# Side-chain replacements in a minibinder against a GreA/GreB C-terminal domain protein

The target is the transcription elongation factor GreA/GreB C-terminal domain-containing protein from Spongiibacter.

Target sequence: MSSRETTQTIKRNIADKRESLFPAQRLSGLLSDTPIFSQPAELLAILCRLEQASVGDNRVQLGDHVLLECGEFSELLCVKLVLPKDVTLRHYHLSVFSPLGRAVYQQPLGAELSIKMARRSVTFRLLHFYR

Starting binder sequence: SKEFEAAFNRIGFIVLKRSERTGKPFAEALKEVREENAGKEELKEPFRFLERLVELFPEKSLKKLFAQLGRSYLEAAAQ

The predicted pose of the binder on its target:
């Protein structure tokens, strides 16, 4: 790994972290599919929810862009809700199988989301979503 | 149910190991395992859910999923 490539990676990670600093530093487990790998009951539950999805214009759907506010720090997070197959290295996608993705899926505007982590709960407010 | 979850996890791990042993894609290994168990009605839903996972996840992620679930299952059984 060249020194130039490492520096560019660090600069990109800093820029990404400044834009999403709080979630990336404290909430990385909420944004990835990894936690569901140890939660087969949750895995099966979200599969059922996806199968039983009904179309509703007033609720978050797959493919929507979602604007969230972390309740504790008023930090904003904007991501696109996608299937795991569609997640890319661009860092703007949220898998519906992630803890946060499962919580926001099919929610209406103004919903307050409480997501449990191993040692704490984190809250978000759904400010906006668009297609 | 706990029986459904155990069957789902066990079959997923069996499919993973077949895929690794034969070099076949996970999806193809799943199809073969399903055909070998076609007469077992209690496994019909676990196979359906596994087929949904194949549709939704990249193969690498799916293999990591069942490698992790399989290790956790074996560790719990050893206690």
């Amino acid at each position: 790994m060249s020194s130039r490539e490492t520096t560019q990676t660090i600069k990109r990670n800093i820029a990404d972290k400044r834009e999403s600093l709080f979630p990336a530093q404290r909430l990385s487990g909420l944004l990835s599919d990894t936690p569901i790998f140890s939660q087969p009951a949750e895995l099966l539950a979200i599969l059922c929810r996806l199968e039983q999805a009904s179309v509703g214009d007033n609720r978050v759907q797959l493919g929507d862009h979602v604007l969230l506010e972390c309740g504790e720090f008023s930090e904003l997070l904007c991501v696109k809700l996608v299937l795991p197959k569609d997640v890319t290295l661009r860092h703007y996608h949220l898998s519906v199988f992630s803890p946060l993705g499962r919580a926001v899926y099919q929610q209406p505007l103004g919903a307050e989301l409480s997501i449990k982590m191993a040692r704490r709960s984190v809250t978000f407010r759904l400010l906006h979503f668009y297609r | 149910s706990k029986e459904f979850e155990a069957a789902f996890n066990r079959i997923g791990f069996i499919v993973l190991k077949r895929s690794e042993r034969t070099g076949k894609p996970f999806a193809e290994a799943l199809k073969e395992v399903r055909e070998e168990n076609a007469g077992k009605e209690e496994l019909k839903e676990p196979f359906r859910f596994l087929e949904r996972l194949v549709e939704l996840f990249p193969e690498k992620s799916l293999k990591k999923l069942f490698a992790q679930l399989g290790r956790s299952y074996l560790e719990a059984a050893a206690q």

All structures and effects on binding described here are computed predictions, not measurements.

## 1. F4L

With F4L, in helix 1, the design is a far better predicted binder and becomes the parent, the sequence on which further replacements are made. Both side chains lie against target L44, so the contacts do not explain the gain. The smaller, branched leucine may simply fit this nonpolar spot more easily.

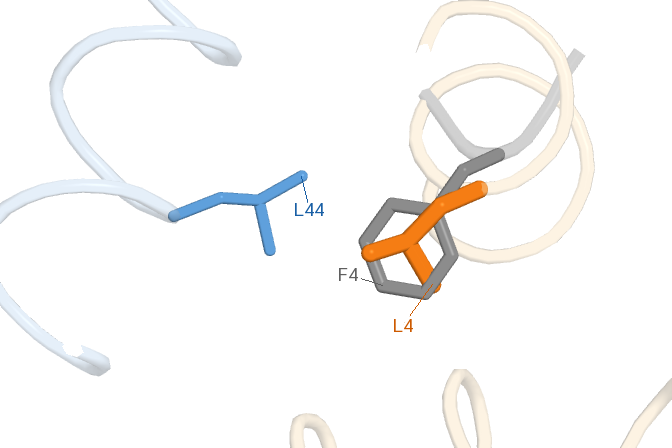
F4L beside target L44, with the old side chain in gray, the new one in orange and the target in blue. In every panel, a dashed line is a polar contact in that particular model; only those that persist from model to model count as bonds in the text.

## 2. E55W

The helix 3 replacement E55W ranks worse than the parent and is dropped. The glutamate has a backbone hydrogen bond to target K85, whereas tryptophan only grazes that lysine; elsewhere, binder R52 gains a salt bridge to target E51. A bulky indole may be a poor match for this charged neighbourhood.

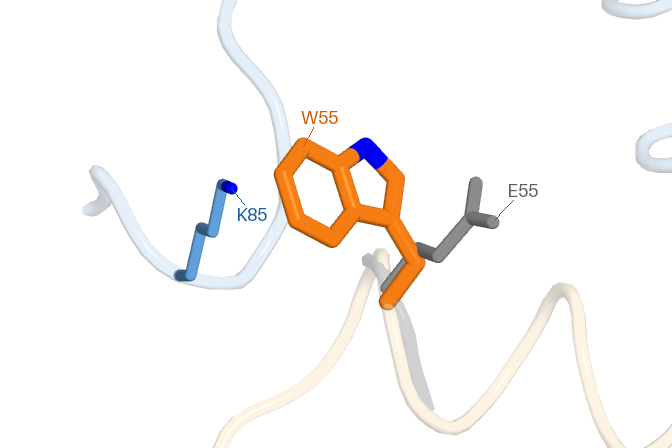
E55W beside target K85.

## 3. R48K, L53K and L56V

Together, R48K, L53K and L56V in helix 3 make the design far less likely to bind, by the model, and the parent stays. There, binder R48 forms a salt bridge with target E51, L53 meets target L43 and L47, and L56 meets target L83 and F97 while hydrogen bonding to K85, backbone to backbone. The variant cannot be placed reliably on the target. Burying a lysine among leucines is a plausible cost, but no replacement is isolated.

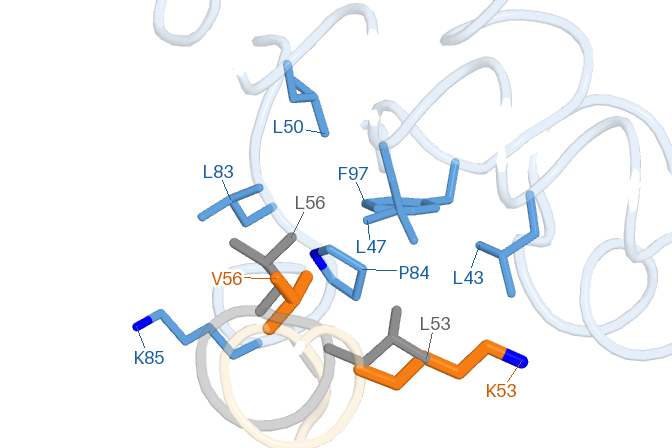
L56V and L53K with target L43, L47, L83, K85 and F97.

## 4. E5Y, F57M and S61F

The variant carrying E5Y, F57M and S61F ranks far worse and is discarded. In the parent, E5 in helix 1 rests against target A41 and L44, the loop residue F57 against target P84 and F97, and S61 in helix 4 just reaches target F37. No dependable binding mode emerges for the variant. Losing the loop's aromatic ring could be responsible, as could the added bulk at the other positions.

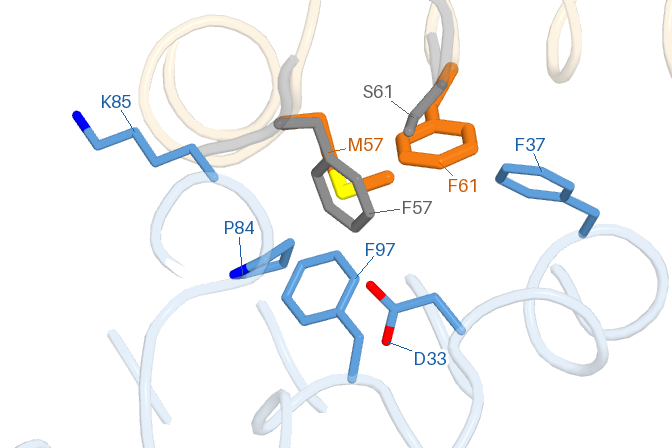
F57M and S61F with target D33, F37, P84 and F97.

## 5. F8M, P58M and Q68S

Combining F8M, P58M and Q68S gives a much poorer predicted binder, which is not kept. In helix 1, M8 retains the phenylalanine's contact with target L44 but loses L43. In the loop, M58 only brushes target K85, where proline sits against both P84 and K85. In helix 4, S68 loses the glutamine's contact with target F37, although binder F57 now reaches that ring. Thinner packing at several sites probably adds up.

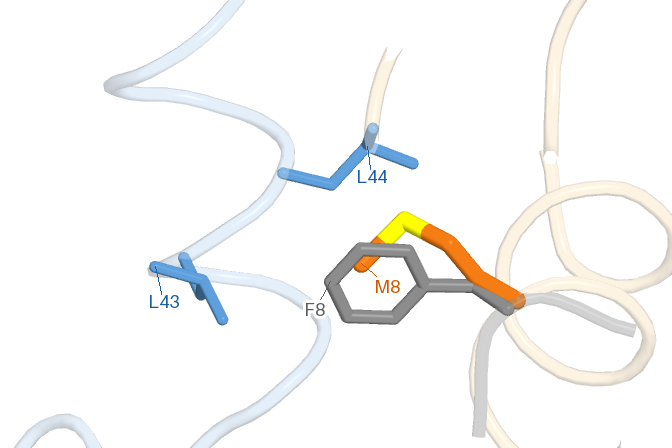
F8M beside target L43 and L44.

## 6. L53F

L53F, in helix 3, ranks far worse, so leucine stays. Leucine touches target L43 and L47, but phenylalanine keeps only L43, and binder L65 loses its own contact with that residue. Hydrophobicity alone seems insufficient here: a rigid ring may fit poorly against these leucines and disturb its neighbours.

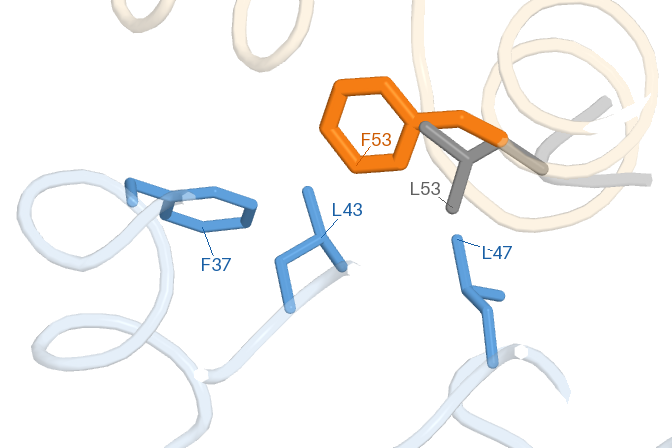
L53F with target F37, L43 and L47.

## 7. F57W and S61Q

F57W with S61Q is more likely to bind, by the model, and both replacements join F4L in the parent. The loop tryptophan keeps the contacts with target P84 and F97 and extends to P35 and F37. Binder Q61 lightly touches target D33 and P84 instead of F37, and binder N9 gains target P40. The broad indole, well suited to proline and aromatic rings, is a plausible source of the gain, though neither replacement is tested alone.

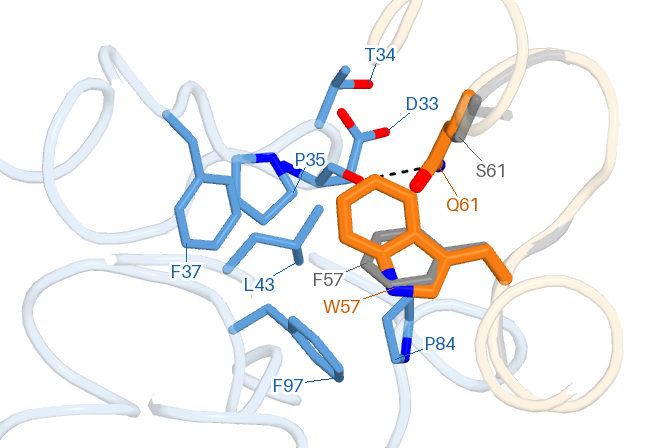
F57W and S61Q with target D33, P35, F37, P84 and F97.

## 8. F49Y

F49Y, in helix 3, ranks about level with the parent and is not adopted. The ring remains against target L44 and L47 but loses C48. The added hydroxyl appears to be tolerated, although it makes no hydrogen bond to the target in this variant.

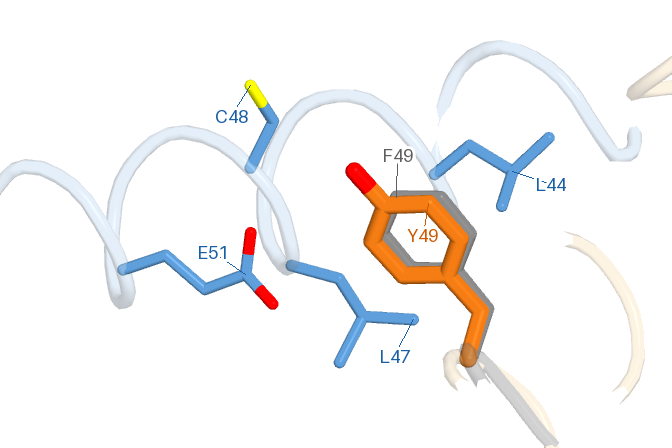
F49Y with target L44, L47, C48 and E51.

## 9. F49D and L69T

The pair F49D and L69T yields a far poorer predicted binder and is set aside. The parent's F49 covers target L44, L47 and C48, and its L69, in helix 4, meets target F37 and Q39. The variant's position on the target is uncertain. A short, charged aspartate should suit the nonpolar patch badly, but the threonine may share the blame.

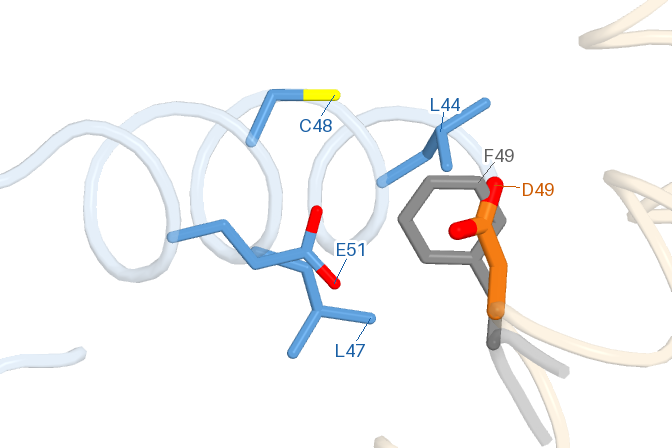
F49D with target L44, L47, C48 and E51.

## 10. K31N, L50H and P58D

With K31N, L50H and P58D, the design is about as likely to bind as the parent, by the model, and the parent is retained. Binder positions 31 (helix 2) and 50 (helix 3) have no persistent target contact before or after. D58 gives up the proline's contacts with target P84 and K85, and binder W57 loses target P35, suggesting that these interactions are dispensable.

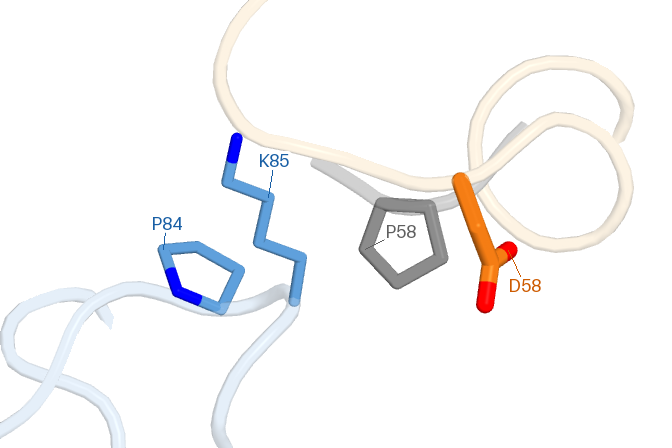
P58D beside target P84 and K85.

## 11. E5M, F8V and E55Q

The combination of E5M, F8V and E55Q ranks far worse and is rejected. In the parent, E5 meets target A41 and L44, F8 spans target L43 and L44, and E55 now only skims target K85. No trustworthy complex is obtained for the variant. Valine may be too short to stand in for the ring at position 8, although its effect cannot be separated from the others.

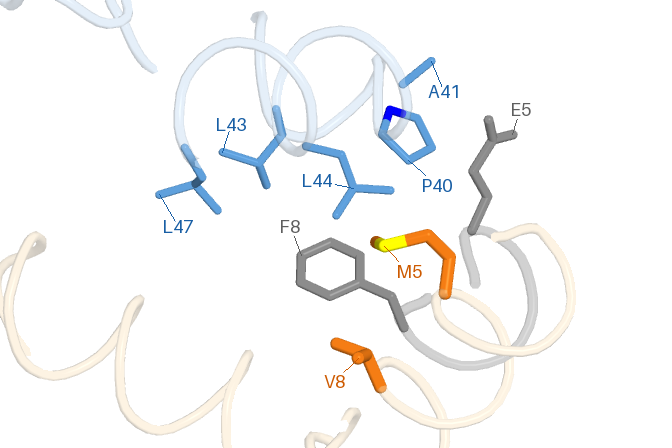
E5M and F8V with target P40, A41, L43, L44 and L47.

## 12. L56Y

L56Y, in helix 3, leaves the ranking essentially unchanged, and the parent stands. Tyrosine preserves the leucine's contacts with target L83 and F97 and its backbone hydrogen bond with K85, and adds target L47 and L50. Binder L53 also reaches target F97. The site seems to have room for a ring, but the extra contact brings no clear benefit.

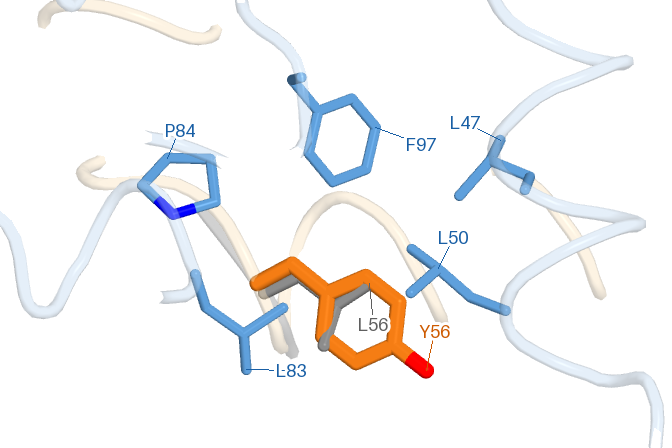
L56Y with target L47, L50, L83 and F97.

## 13. S72F

S72F, in helix 4, is neither a better nor a poorer predicted binder and is not carried forward. Serine scarcely reaches target S38, whereas phenylalanine lies along S38, Q39 and P40. Binder E5 gains target P40, while binder L4 loses target L44. These changes may offset each other, or the partly polar surface may offer a ring little.

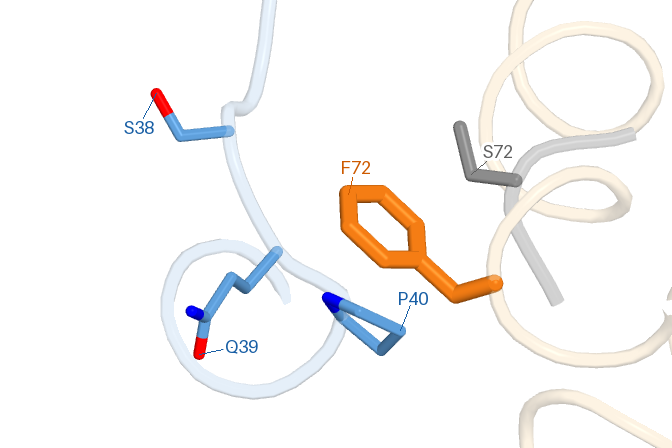
S72F with target S38, Q39 and P40.

## 14. F8I and W57L

F8I and W57L together are far less likely to bind, by the model, and neither is kept. The parent's F8 lies against target L43 and L44, and its W57 against target P35, F37, P84 and F97. With both rings replaced, the binder has no well-defined placement. Smaller aliphatic side chains probably cannot cover one or both surfaces.

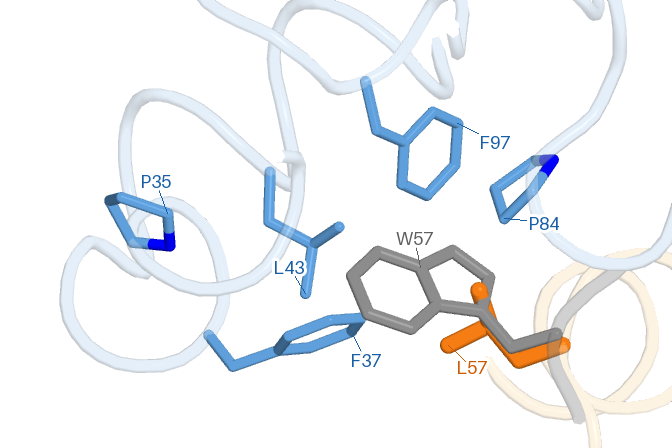
W57L with target P35, F37, P84 and F97.

## 15. K31A, F49Y and L56Y

The variant with K31A, F49Y and L56Y ranks better and becomes the parent. Binder Y49 keeps the contacts with target L44, L47 and C48, and also touches and hydrogen bonds to E51. Binder Y56 adds target L47 to the leucine's interactions, while position 31 still makes no lasting target contact. Elsewhere on the binder, W57 exchanges target P35 for D33 and L43, E5 gains target P40, P58 loses target P84, and L65 loses target L43.

Neither tyrosine helps alone. They may cooperate around target L47, which both touch, but an indirect contribution from K31A, perhaps through helix stability, cannot be excluded.

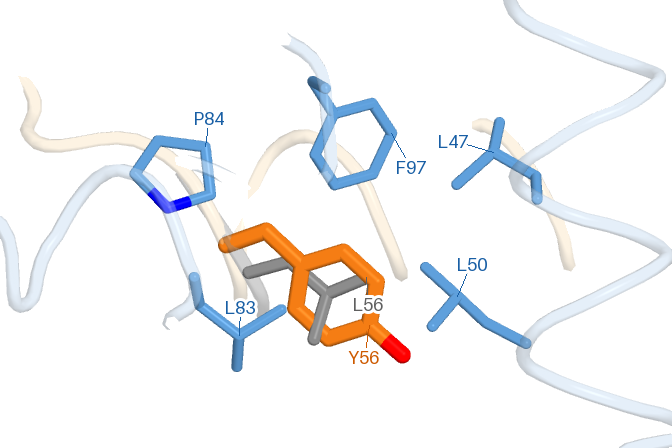
L56Y among target L47, L50, L83, P84 and F97.

## 16. E55Q and K64V

E55Q with K64V ranks on a par with the parent, which is kept. Binder position 55 stays in marginal contact with target K85, and valine at 64, in helix 4, meets target F37 as lysine does. Neither of the removed charges appears important to the interface.

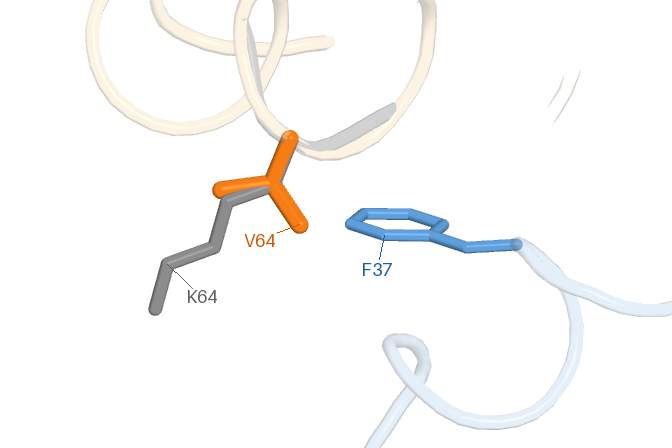
K64V beside target F37.

## 17. F8L, Y49A and L53P

Introducing F8L, Y49A and L53P produces a much poorer predicted binder, and the parent is unchanged. Binder L8 keeps target L44 but loses L43 and L47. Binder A49 and P53 retain only a glancing contact with target L47, and the hydrogen bond to target E51 is gone. The binder shifts, separating its E5, N9 and W57 from target L44, P40 and L43, respectively. Reduced cover of the target's leucines is a likely cause, and proline may also distort helix 3.

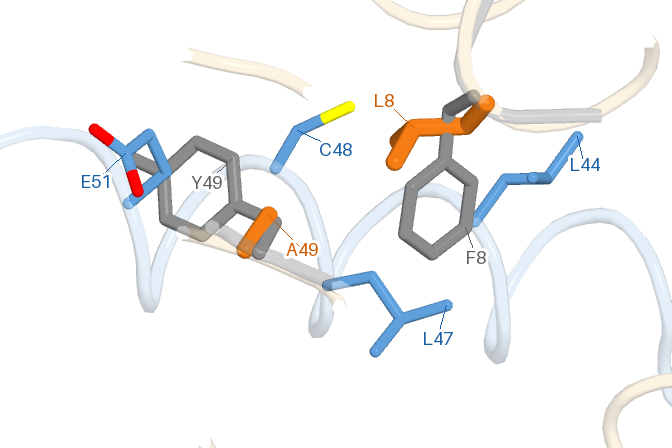
Y49A and F8L with target L44, L47, C48 and E51, the old binder laid onto the new pose.

## 18. L4E, F8D and E55L

L4E, F8D and E55L make the design far less likely to bind, by the model, and are discarded. Neither new acidic residue holds a target contact, whereas the parent's L4 meets target L44 and its F8 meets L43, L44 and L47. Binder E5 and N9 lose contacts too, suggesting that charge facing this nonpolar surface loosens helix 1. Gains elsewhere, including a backbone hydrogen bond from binder L55 to target K85 and a salt bridge from binder R52 to target E51, do not compensate.

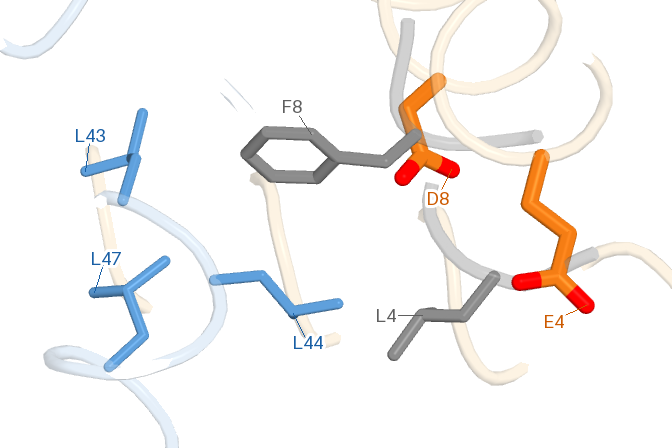
F8D and L4E with target L43, L44 and L47.

## 19. E5A, F8I and Y56F

The variant bearing E5A, F8I and Y56F ranks far worse and is not retained. Binder A5 keeps target P40 but loses A41 and L44, and I8 no longer holds target L43, L44 or L47. Binder F56 preserves the tyrosine's interactions and adds target L50. Although other contacts also rearrange, this pattern points tentatively to helix 1 as the source of the loss.

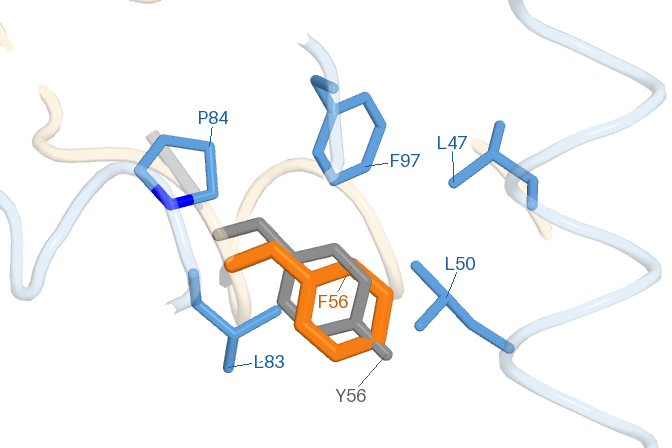
Y56F with target L47, L50, L83 and F97.

## The resulting design and the target's preferences

The best design is variant 15, which carries F4L, K31A, F49Y, L56Y, F57W and S61Q and is a far better predicted binder than the starting sequence.

Final binder sequence: SKELEAAFNRIGFIVLKRSERTGKPFAEALAEVREENAGKEELKEPFRYLERLVEYWPEKQLKKLFAQLGRSYLEAAAQ

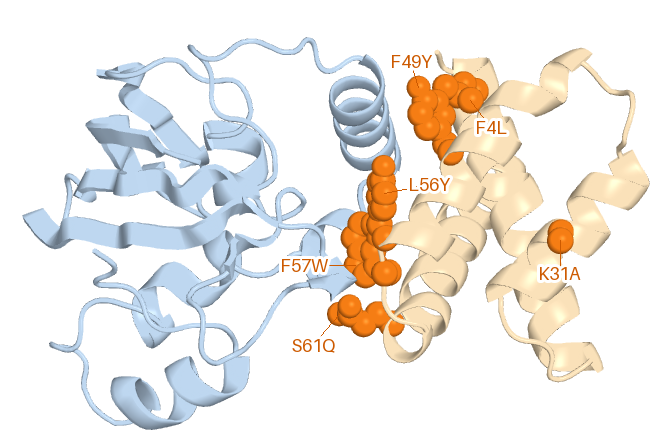
The whole final complex, with the target in pale blue, the binder in pale orange and side chains that differ from the start as orange spheres.

The predictions favor close nonpolar cover of the target helix bearing L43, L44 and L47. The binder supplies it with leucine at 4, phenylalanine at 8, an aromatic ring at 49 and leucine at 53. Size matters: leucine far outranks phenylalanine at both 4 and 53. Every variant lacking F8 ranks far worse, although each carries other replacements too. Beside this patch, target E51 accepts a salt bridge from binder R48 and a hydrogen bond from Y49.

For the surface formed by target F37, L83, P84 and F97, the predictions favor a large aromatic residue at binder position 57, with tryptophan ranking best alongside Q61. Position 56 accepts leucine or tyrosine, its backbone hydrogen bonded to target K85. Tyrosines at 49 and 56 improve the ranking only in the combination that includes K31A, so individually neutral replacements can be worth combining.

The predictions argue against charge at binder positions 4, 8, 49 and 53, smaller side chains at 8, 49 and 57, and proline within helix 3, all on the evidence of combined replacements. Tryptophan at 55 is unfavorable by itself. Positions 31, 50, 58, 64 and 72 tolerate the replacements in the neutral variants, and added contact alone does not assure a better predicted binder.